Side-chain choices for a minibinder against SKA complex subunit 1

A tyrosine near the start of the target chain presents a broad aromatic ring and a hydroxyl, so it can both pack and hydrogen bond. It belongs to SKA complex subunit 1 from Neognathae birds, here possibly a single domain, and the binder is an 81-residue helical minibinder. The structures and all effects on binding described here are computed predictions, not laboratory measurements.

Target: MKGRLTYDQINAVVQEINKAVVGKYKIMYQPLKSMSVPARNLYHRFMEEENKDTRGVFFIVEADIKEFTQLKLDKRFHSILNILRHCQRLREVRSSKLIRYVIC

Starting binder: NLAYEILNRLNASARMQIAIEDGDAKAYEEAERENKKELNSNIRKKVKPGGDRDTYEDLLSLAEQSGDKELVAIIRKILSQ

Folding the sequences together gives this model.
Amino acid sequence: MKGRLTYDQINAVVQEINKAVVGKYKIMYQPLKSMSVPARNLYHRFMEEENKDTRGVFFIVEADIKEFTQLKLDKRFHSILNILRHCQRLREVRSSKLIRYVIC
Amino acid sequence: NLAYEILNRLNASARMQIAIEDGDAKAYEEAERENKKELNSNIRKKVKPGGDRDTYEDLLSLAEQSGDKELVAIIRKILSQ
């Protein structure tokens, strides 16, 4: 039996991606003094990932999806990312070392 | 609430998530309907010859599930090329 993508599957992935965005930016908005060691390590990574092409917009990277969600980054996940990109719900900002996902 | 502030900046996809957090089934259904309509509209505007075959097969399946016969015909023609 061949599985096919559904709107529910796409929406579930979008909801998990939104949770990752919320998780990341909650850390970025808290005072450094209040951060645990793991949170401070994440904060420093987030700051290193900033660049002028993503200034002022919410973005995440693959590591954030792994950090904040239980999503498996398998073929189905990448198929859904392709659909989201086609529908302009997600933009890829590529640099030499990092792909940033701007969520729209 | 910080989560709401972040979600509100994520545009249309966040309205479903806000409705879940509010426990508002009516708002969820409205947002889901709008989200599906937006996805199909974006699919229609962006389909063109030379697109990624695997993605276009997935888009065809979504169009079939939604009953959009015109979009199905457009995508099938592209895939037959």

That tyrosine is target Y7. At the outset, binder helices 3 and 4 cover it and the target stretch from N82 to R89. Helix 2 lies by target Q15 and N18, and helix 1 reaches target V22, Y29 and F58. Substitutions are always in the binder, and each design is compared with the reference, meaning the best design so far.

L7I, in helix 1, ranks lower than the starting binder. Both side chains pack on target V22, so the contacts don't explain the drop. Isoleucine branches closer to the backbone and may fit this helical position less comfortably.

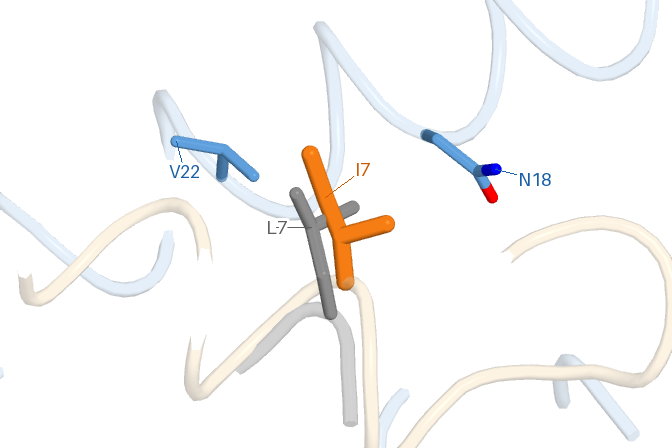
L7I beside target N18 and V22, with the old side chain gray, the new one orange and target residues blue. These views use one predicted model apiece and draw its polar contacts as dashes; a bond that most other predictions lack is treated as absent in the text.

E32K, in helix 3, leaves the prediction about level. It turns a like-charge encounter with target D8 into a salt bridge, while binder L39 loses its packing on target R89. The changes may cancel, or an exposed charge pair may be worth little. The reference keeps E32.

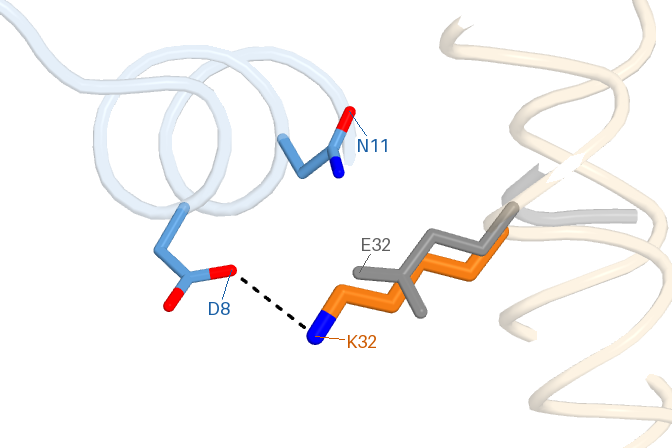
E32K with target D8 and N11.

Q17Y, in helix 2, comes out ahead in the prediction. Glutamine packs on target Q15 and hydrogen bonds to N18, whereas tyrosine packs across target N18, K19 and V22 and makes a backbone hydrogen bond with Q15. Binder S13 gains backbone hydrogen bonds with target Q15 and N18, and helix 1 trades some contacts. The ring plausibly helps by covering more of the target helix, and Y17 joins the reference.

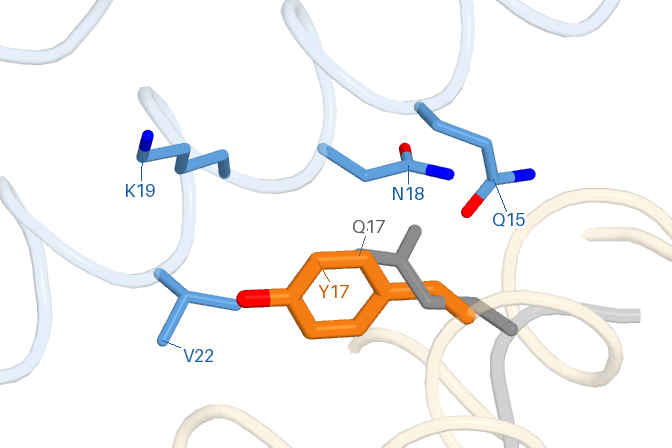
Q17Y with target Q15, N18, K19 and V22.

I6K, in helix 1, ranks higher and is also carried forward. Lysine packs on target Y29 and F58 just as isoleucine does. Its neighbors shift, however: binder A3 moves from target V22 to Y25 and Y29, and binder L7 from V22 to F58. Lysine's hydrocarbon stem can lie against rings while its charge stays in water, which may let the helix settle toward this aromatic patch.

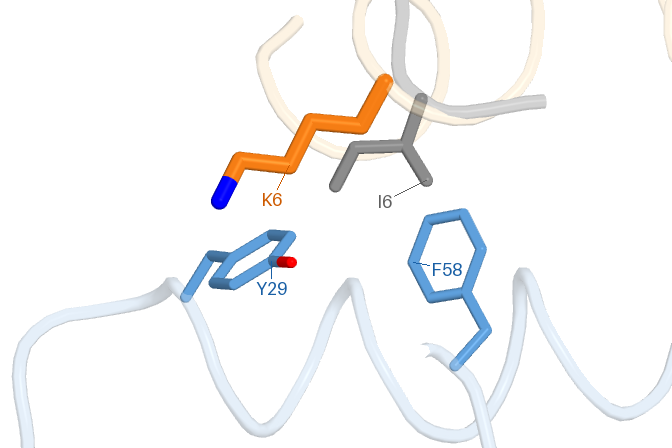
I6K with target Y29 and F58.

K36M with D52S comes out behind in the prediction. Methionine preserves the packing of helix 3 on target Y7, and loop position 52 has no steady target contact in either form. Elsewhere, binder I43 loses a backbone hydrogen bond with target H86, and binder T55 leaves target N82. Neither substitution can be blamed individually.

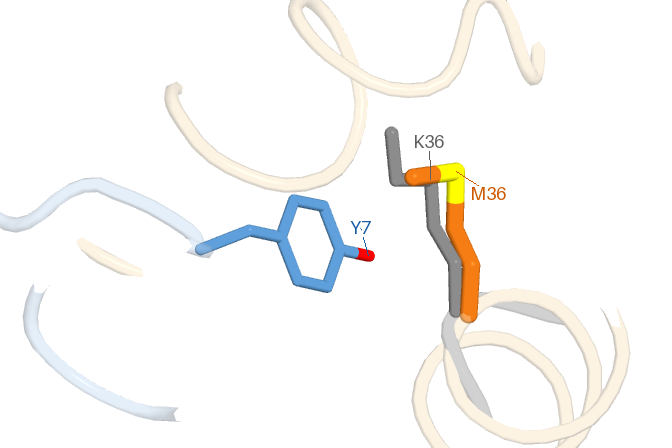
K36M beside target Y7.

L10I with S13G is predicted to be tolerated, with no real gain. In helix 1, isoleucine retains the packing on target I103 and C104 and adds F58. In helix 2, glycine retains the backbone hydrogen bond with target N18, which evidently needs no serine hydroxyl. The reference stays as it is.

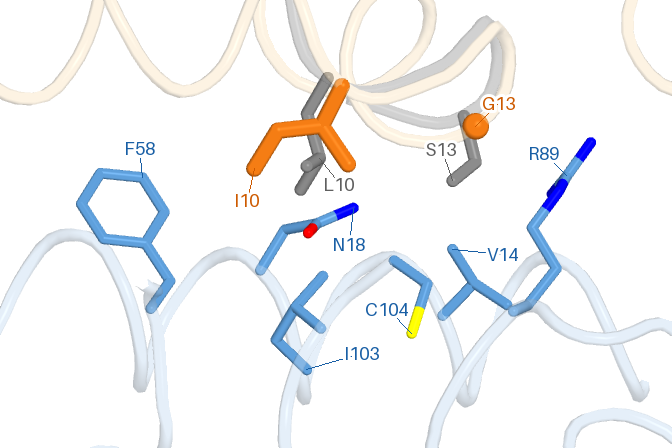
L10I and S13G among target V14, N18, F58, R89, I103 and C104.

With I20K, in helix 2, predicted affinity is essentially unchanged. Isoleucine only grazes target Q15, and lysine finds no lasting partner. A position on the fringe of the interface can apparently take a charge, but the substitution is not kept.

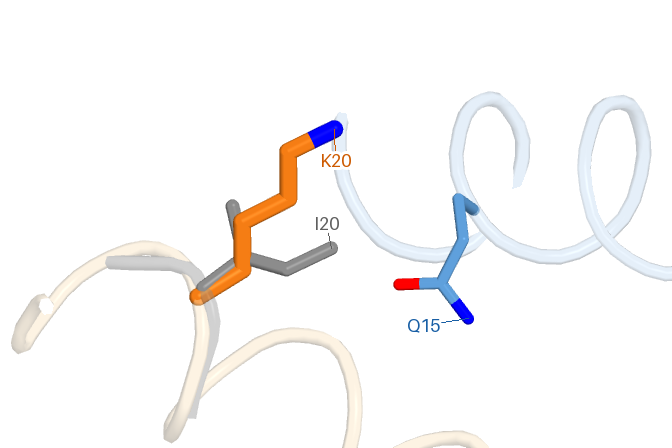
I20K near target Q15.

L39S, in helix 3, ranks far lower. Leucine nestles among target Y7, C87 and R89, and with serine the prediction cannot place the binder reliably. A small polar side chain probably leaves that space unfilled and gives up the benefit of burying nonpolar surface.

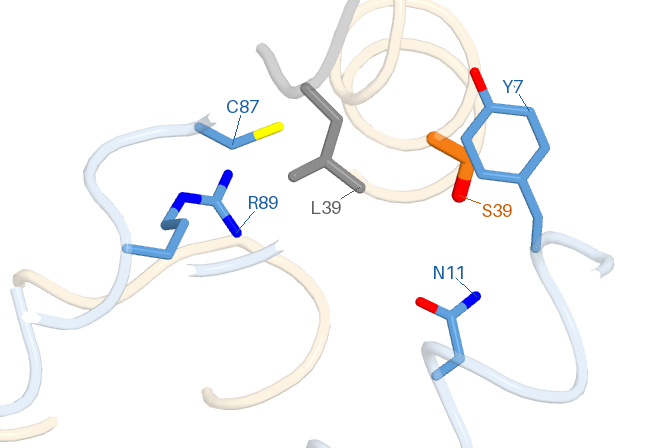
L39S laid onto the reference pose, with target Y7, N11, C87 and R89.

K36M with K46L, both in helix 3, gives lower predicted affinity. Methionine still packs on target Y7, and leucine on target H86 and Q88. Binder I43 again loses its backbone hydrogen bond with H86, and binder L62 loses target I83. Making both positions hydrophobic brings them no new partners, though this design cannot apportion the loss.

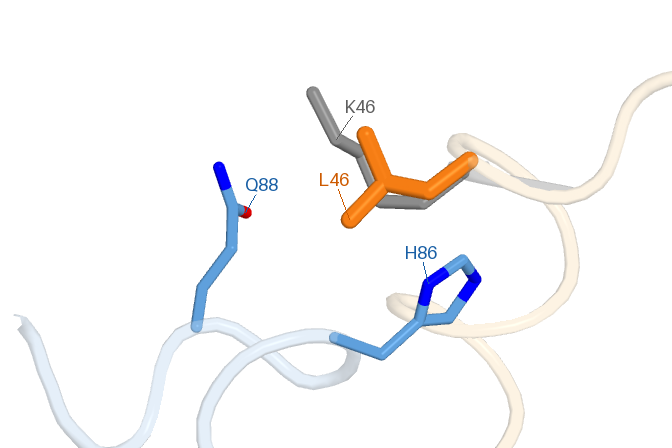
K46L with target H86 and Q88.

Y4Q, in helix 1, is predicted to be damaging. Tyrosine packs on target V22 and K26, while glutamine reaches only V22. Binder A3 picks up K26, but its methyl group is probably a poor replacement for a ring lying along the lysine's stem.

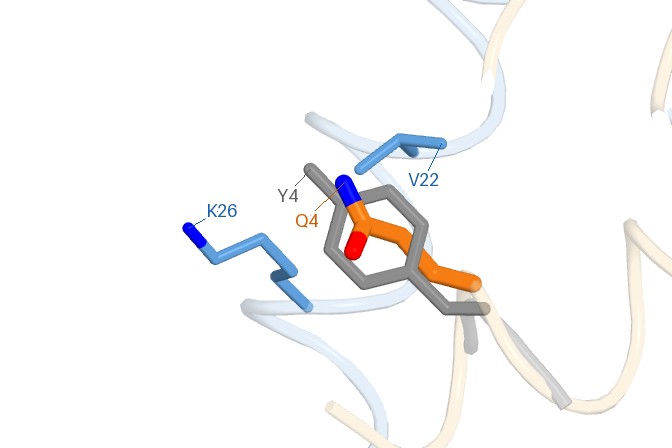
Y4Q with target V22 and K26.

I43M, in helix 3, comes out far behind in the prediction. Isoleucine packs on target C87 and has a backbone hydrogen bond with H86, but the methionine design has no trustworthy pose. Since both residues are hydrophobic, shape is the likely issue: a longer, unbranched chain may not fit here.

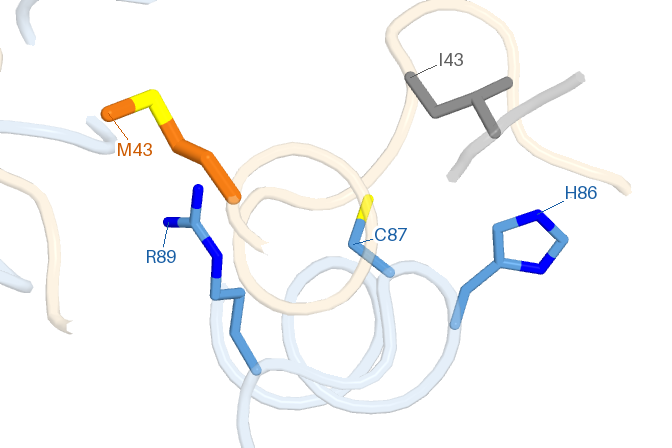
I43M laid onto the reference pose, with target H86, C87 and R89.

For T55Q, in helix 4, predicted affinity is much lower. Threonine packs on target N82, whereas glutamine lies on H86. Farther away, binder M16 loses target N11, and binder N35 switches its hydrogen bond from that residue to target Y7. The longer side chain may nudge the binder out of position, although the contacts hardly account for so large a drop.

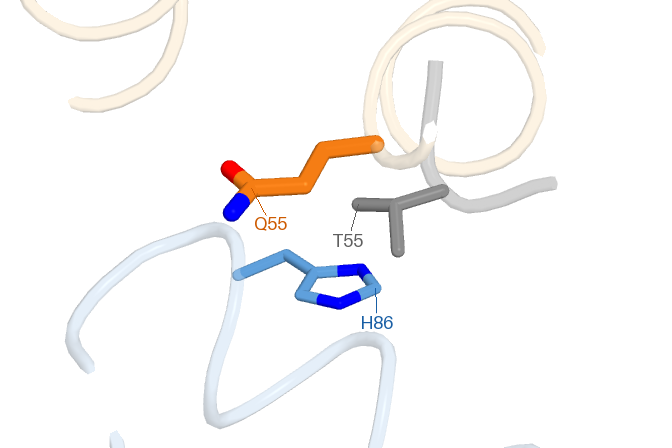
T55Q beside target H86, with the old binder laid onto the new pose.

L39G also ranks far lower. Glycine removes the side chain that packs on target Y7, C87 and R89, and no dependable pose remains. It can weaken a helix too, but the matching result with serine points to the missing leucine bulk as the shared cause.

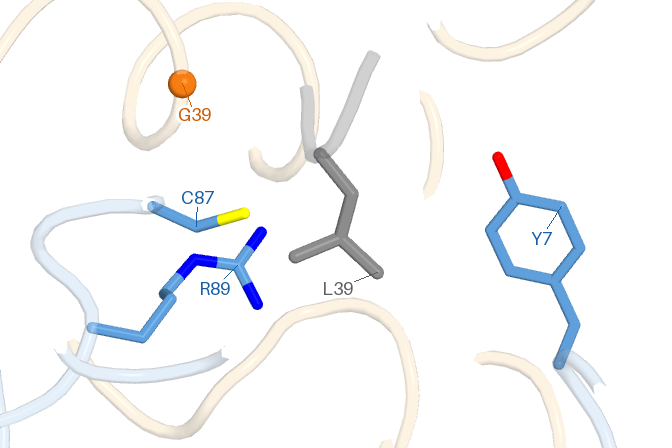
L39G laid onto the reference pose, with target Y7, C87 and R89.

T55F with L62Y, both in helix 4, falls behind in the prediction. Phenylalanine extends position 55 from target N82 to I83 and H86. Tyrosine keeps target T6, Y7 and I10 and adds a main-chain hydrogen bond with L5, but loses I83. Helix 2 gives up packing on target N11 and Q15. The rings may be too bulky together, and their separate effects are unknown.

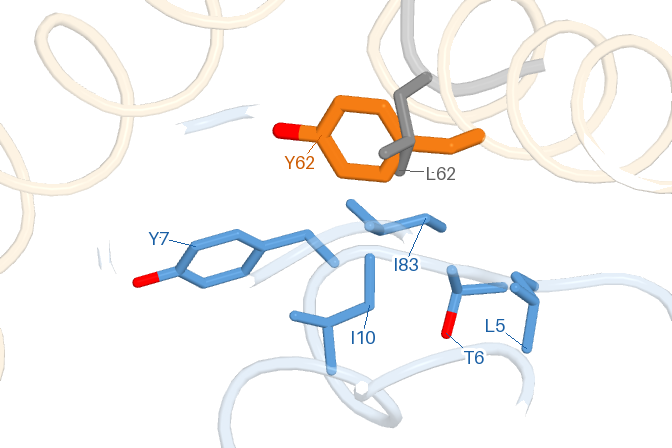
L62Y among target L5, T6, Y7, I10 and I83.

K46L alone ranks lower, so it needs no help from K36M to do harm. Leucine keeps the packing on target H86 and Q88, yet binder I43 once more loses its backbone hydrogen bond with H86. A flexible, charged lysine may suit this polar edge better and let the neighboring helical turn sit properly.

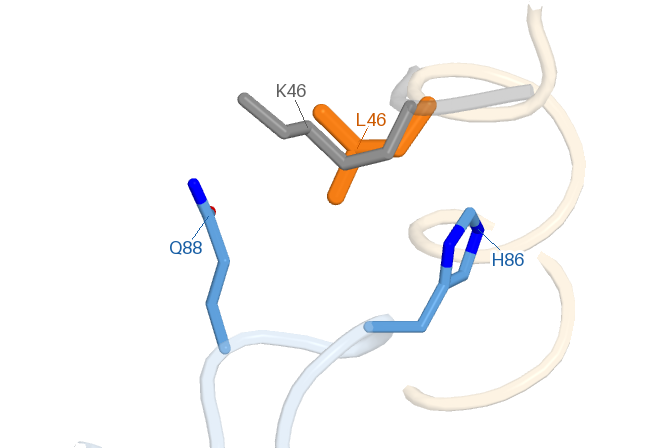
K46L on its own, with target H86 and Q88.

I20P with I43V is predicted to be damaging. Valine still packs on target C87 but lacks the backbone hydrogen bond with H86, and proline has no steady target contact. Helix 2 finds new partners while helix 1 loses packing on target V22, Y25 and F58. Proline may distort its helix, or valine may underfill its site, and the pair cannot distinguish these possibilities.

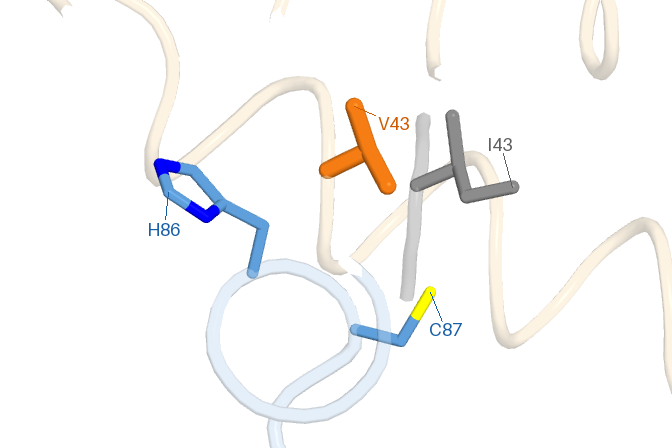
I43V with target H86 and C87.

E38Q, in helix 3, ranks about the same and is not adopted. The salt bridge with target R89 becomes a hydrogen bond, suggesting that a neutral polar partner serves this arginine about as well as an acid.

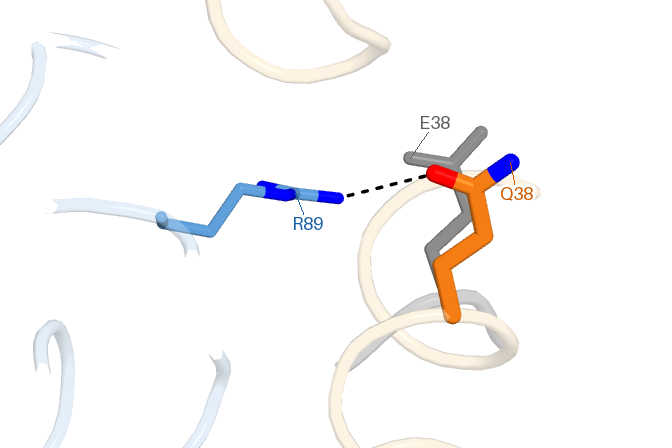
E38Q beside target R89.

A14G with S66T is predicted to be advantageous and becomes the reference. Position 14, in helix 2, only brushes target N18 before and after. In helix 4, threonine, with its extra methyl group, packs on target Y7, which serine scarcely reaches. Binder E32 gains a hydrogen bond to Y7 and leaves the like charge of target D8, while helix 2 loses packing on target N11 and Q15. Closer enclosure of Y7 could explain the gain, but neither substitution is tested alone.

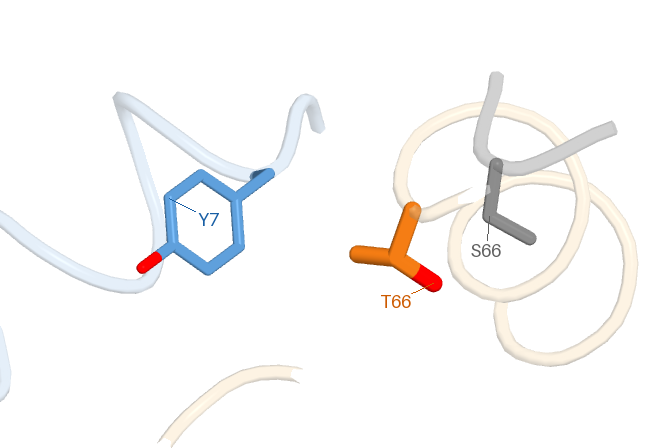
S66T beside target Y7.

This design is the best overall. It carries I6K, A14G, Q17Y and S66T, ranks far higher than the starting binder, and has a confidently predicted interface.

Final binder: NLAYEKLNRLNASGRMYIAIEDGDAKAYEEAERENKKELNSNIRKKVKPGGDRDTYEDLLSLAEQTGDKELVAIIRKILSQ

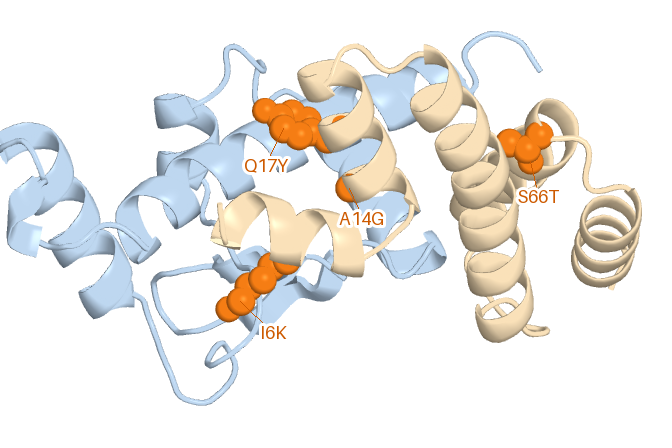
The final complex, with the target pale blue, the binder pale orange and the side chains that differ from the start as orange spheres.

The predictions favor a closely fitted hydrophobic center, with binder L39 among target Y7, C87 and R89, and binder I43 on C87. Around it, binder K36, L62 and T66 pack on target Y7, while binder E32 and N35 hydrogen bond to it. Near target N82 and H86, the preferred arrangement is a compact threonine at binder position 55 and a lysine at 46.

Toward the other end of the site, the predictions favor tyrosines at binder positions 4 and 17, lying along the target helix from N18 to K26. They also favor lysine at 6 against target Y29 and F58, with leucine beside it at 7. Binder positions 20, 32 and 38 tolerate the charge changes tried but gain nothing from them.

The substitutions the predictions argue against most strongly are small residues at binder position 39, methionine at 43 and glutamine at 55. Isoleucine at 7, glutamine at 4 and leucine at 46 are also disfavored. On this target, matching a side chain's shape to its site appears to matter more than adding hydrophobic bulk or a salt bridge.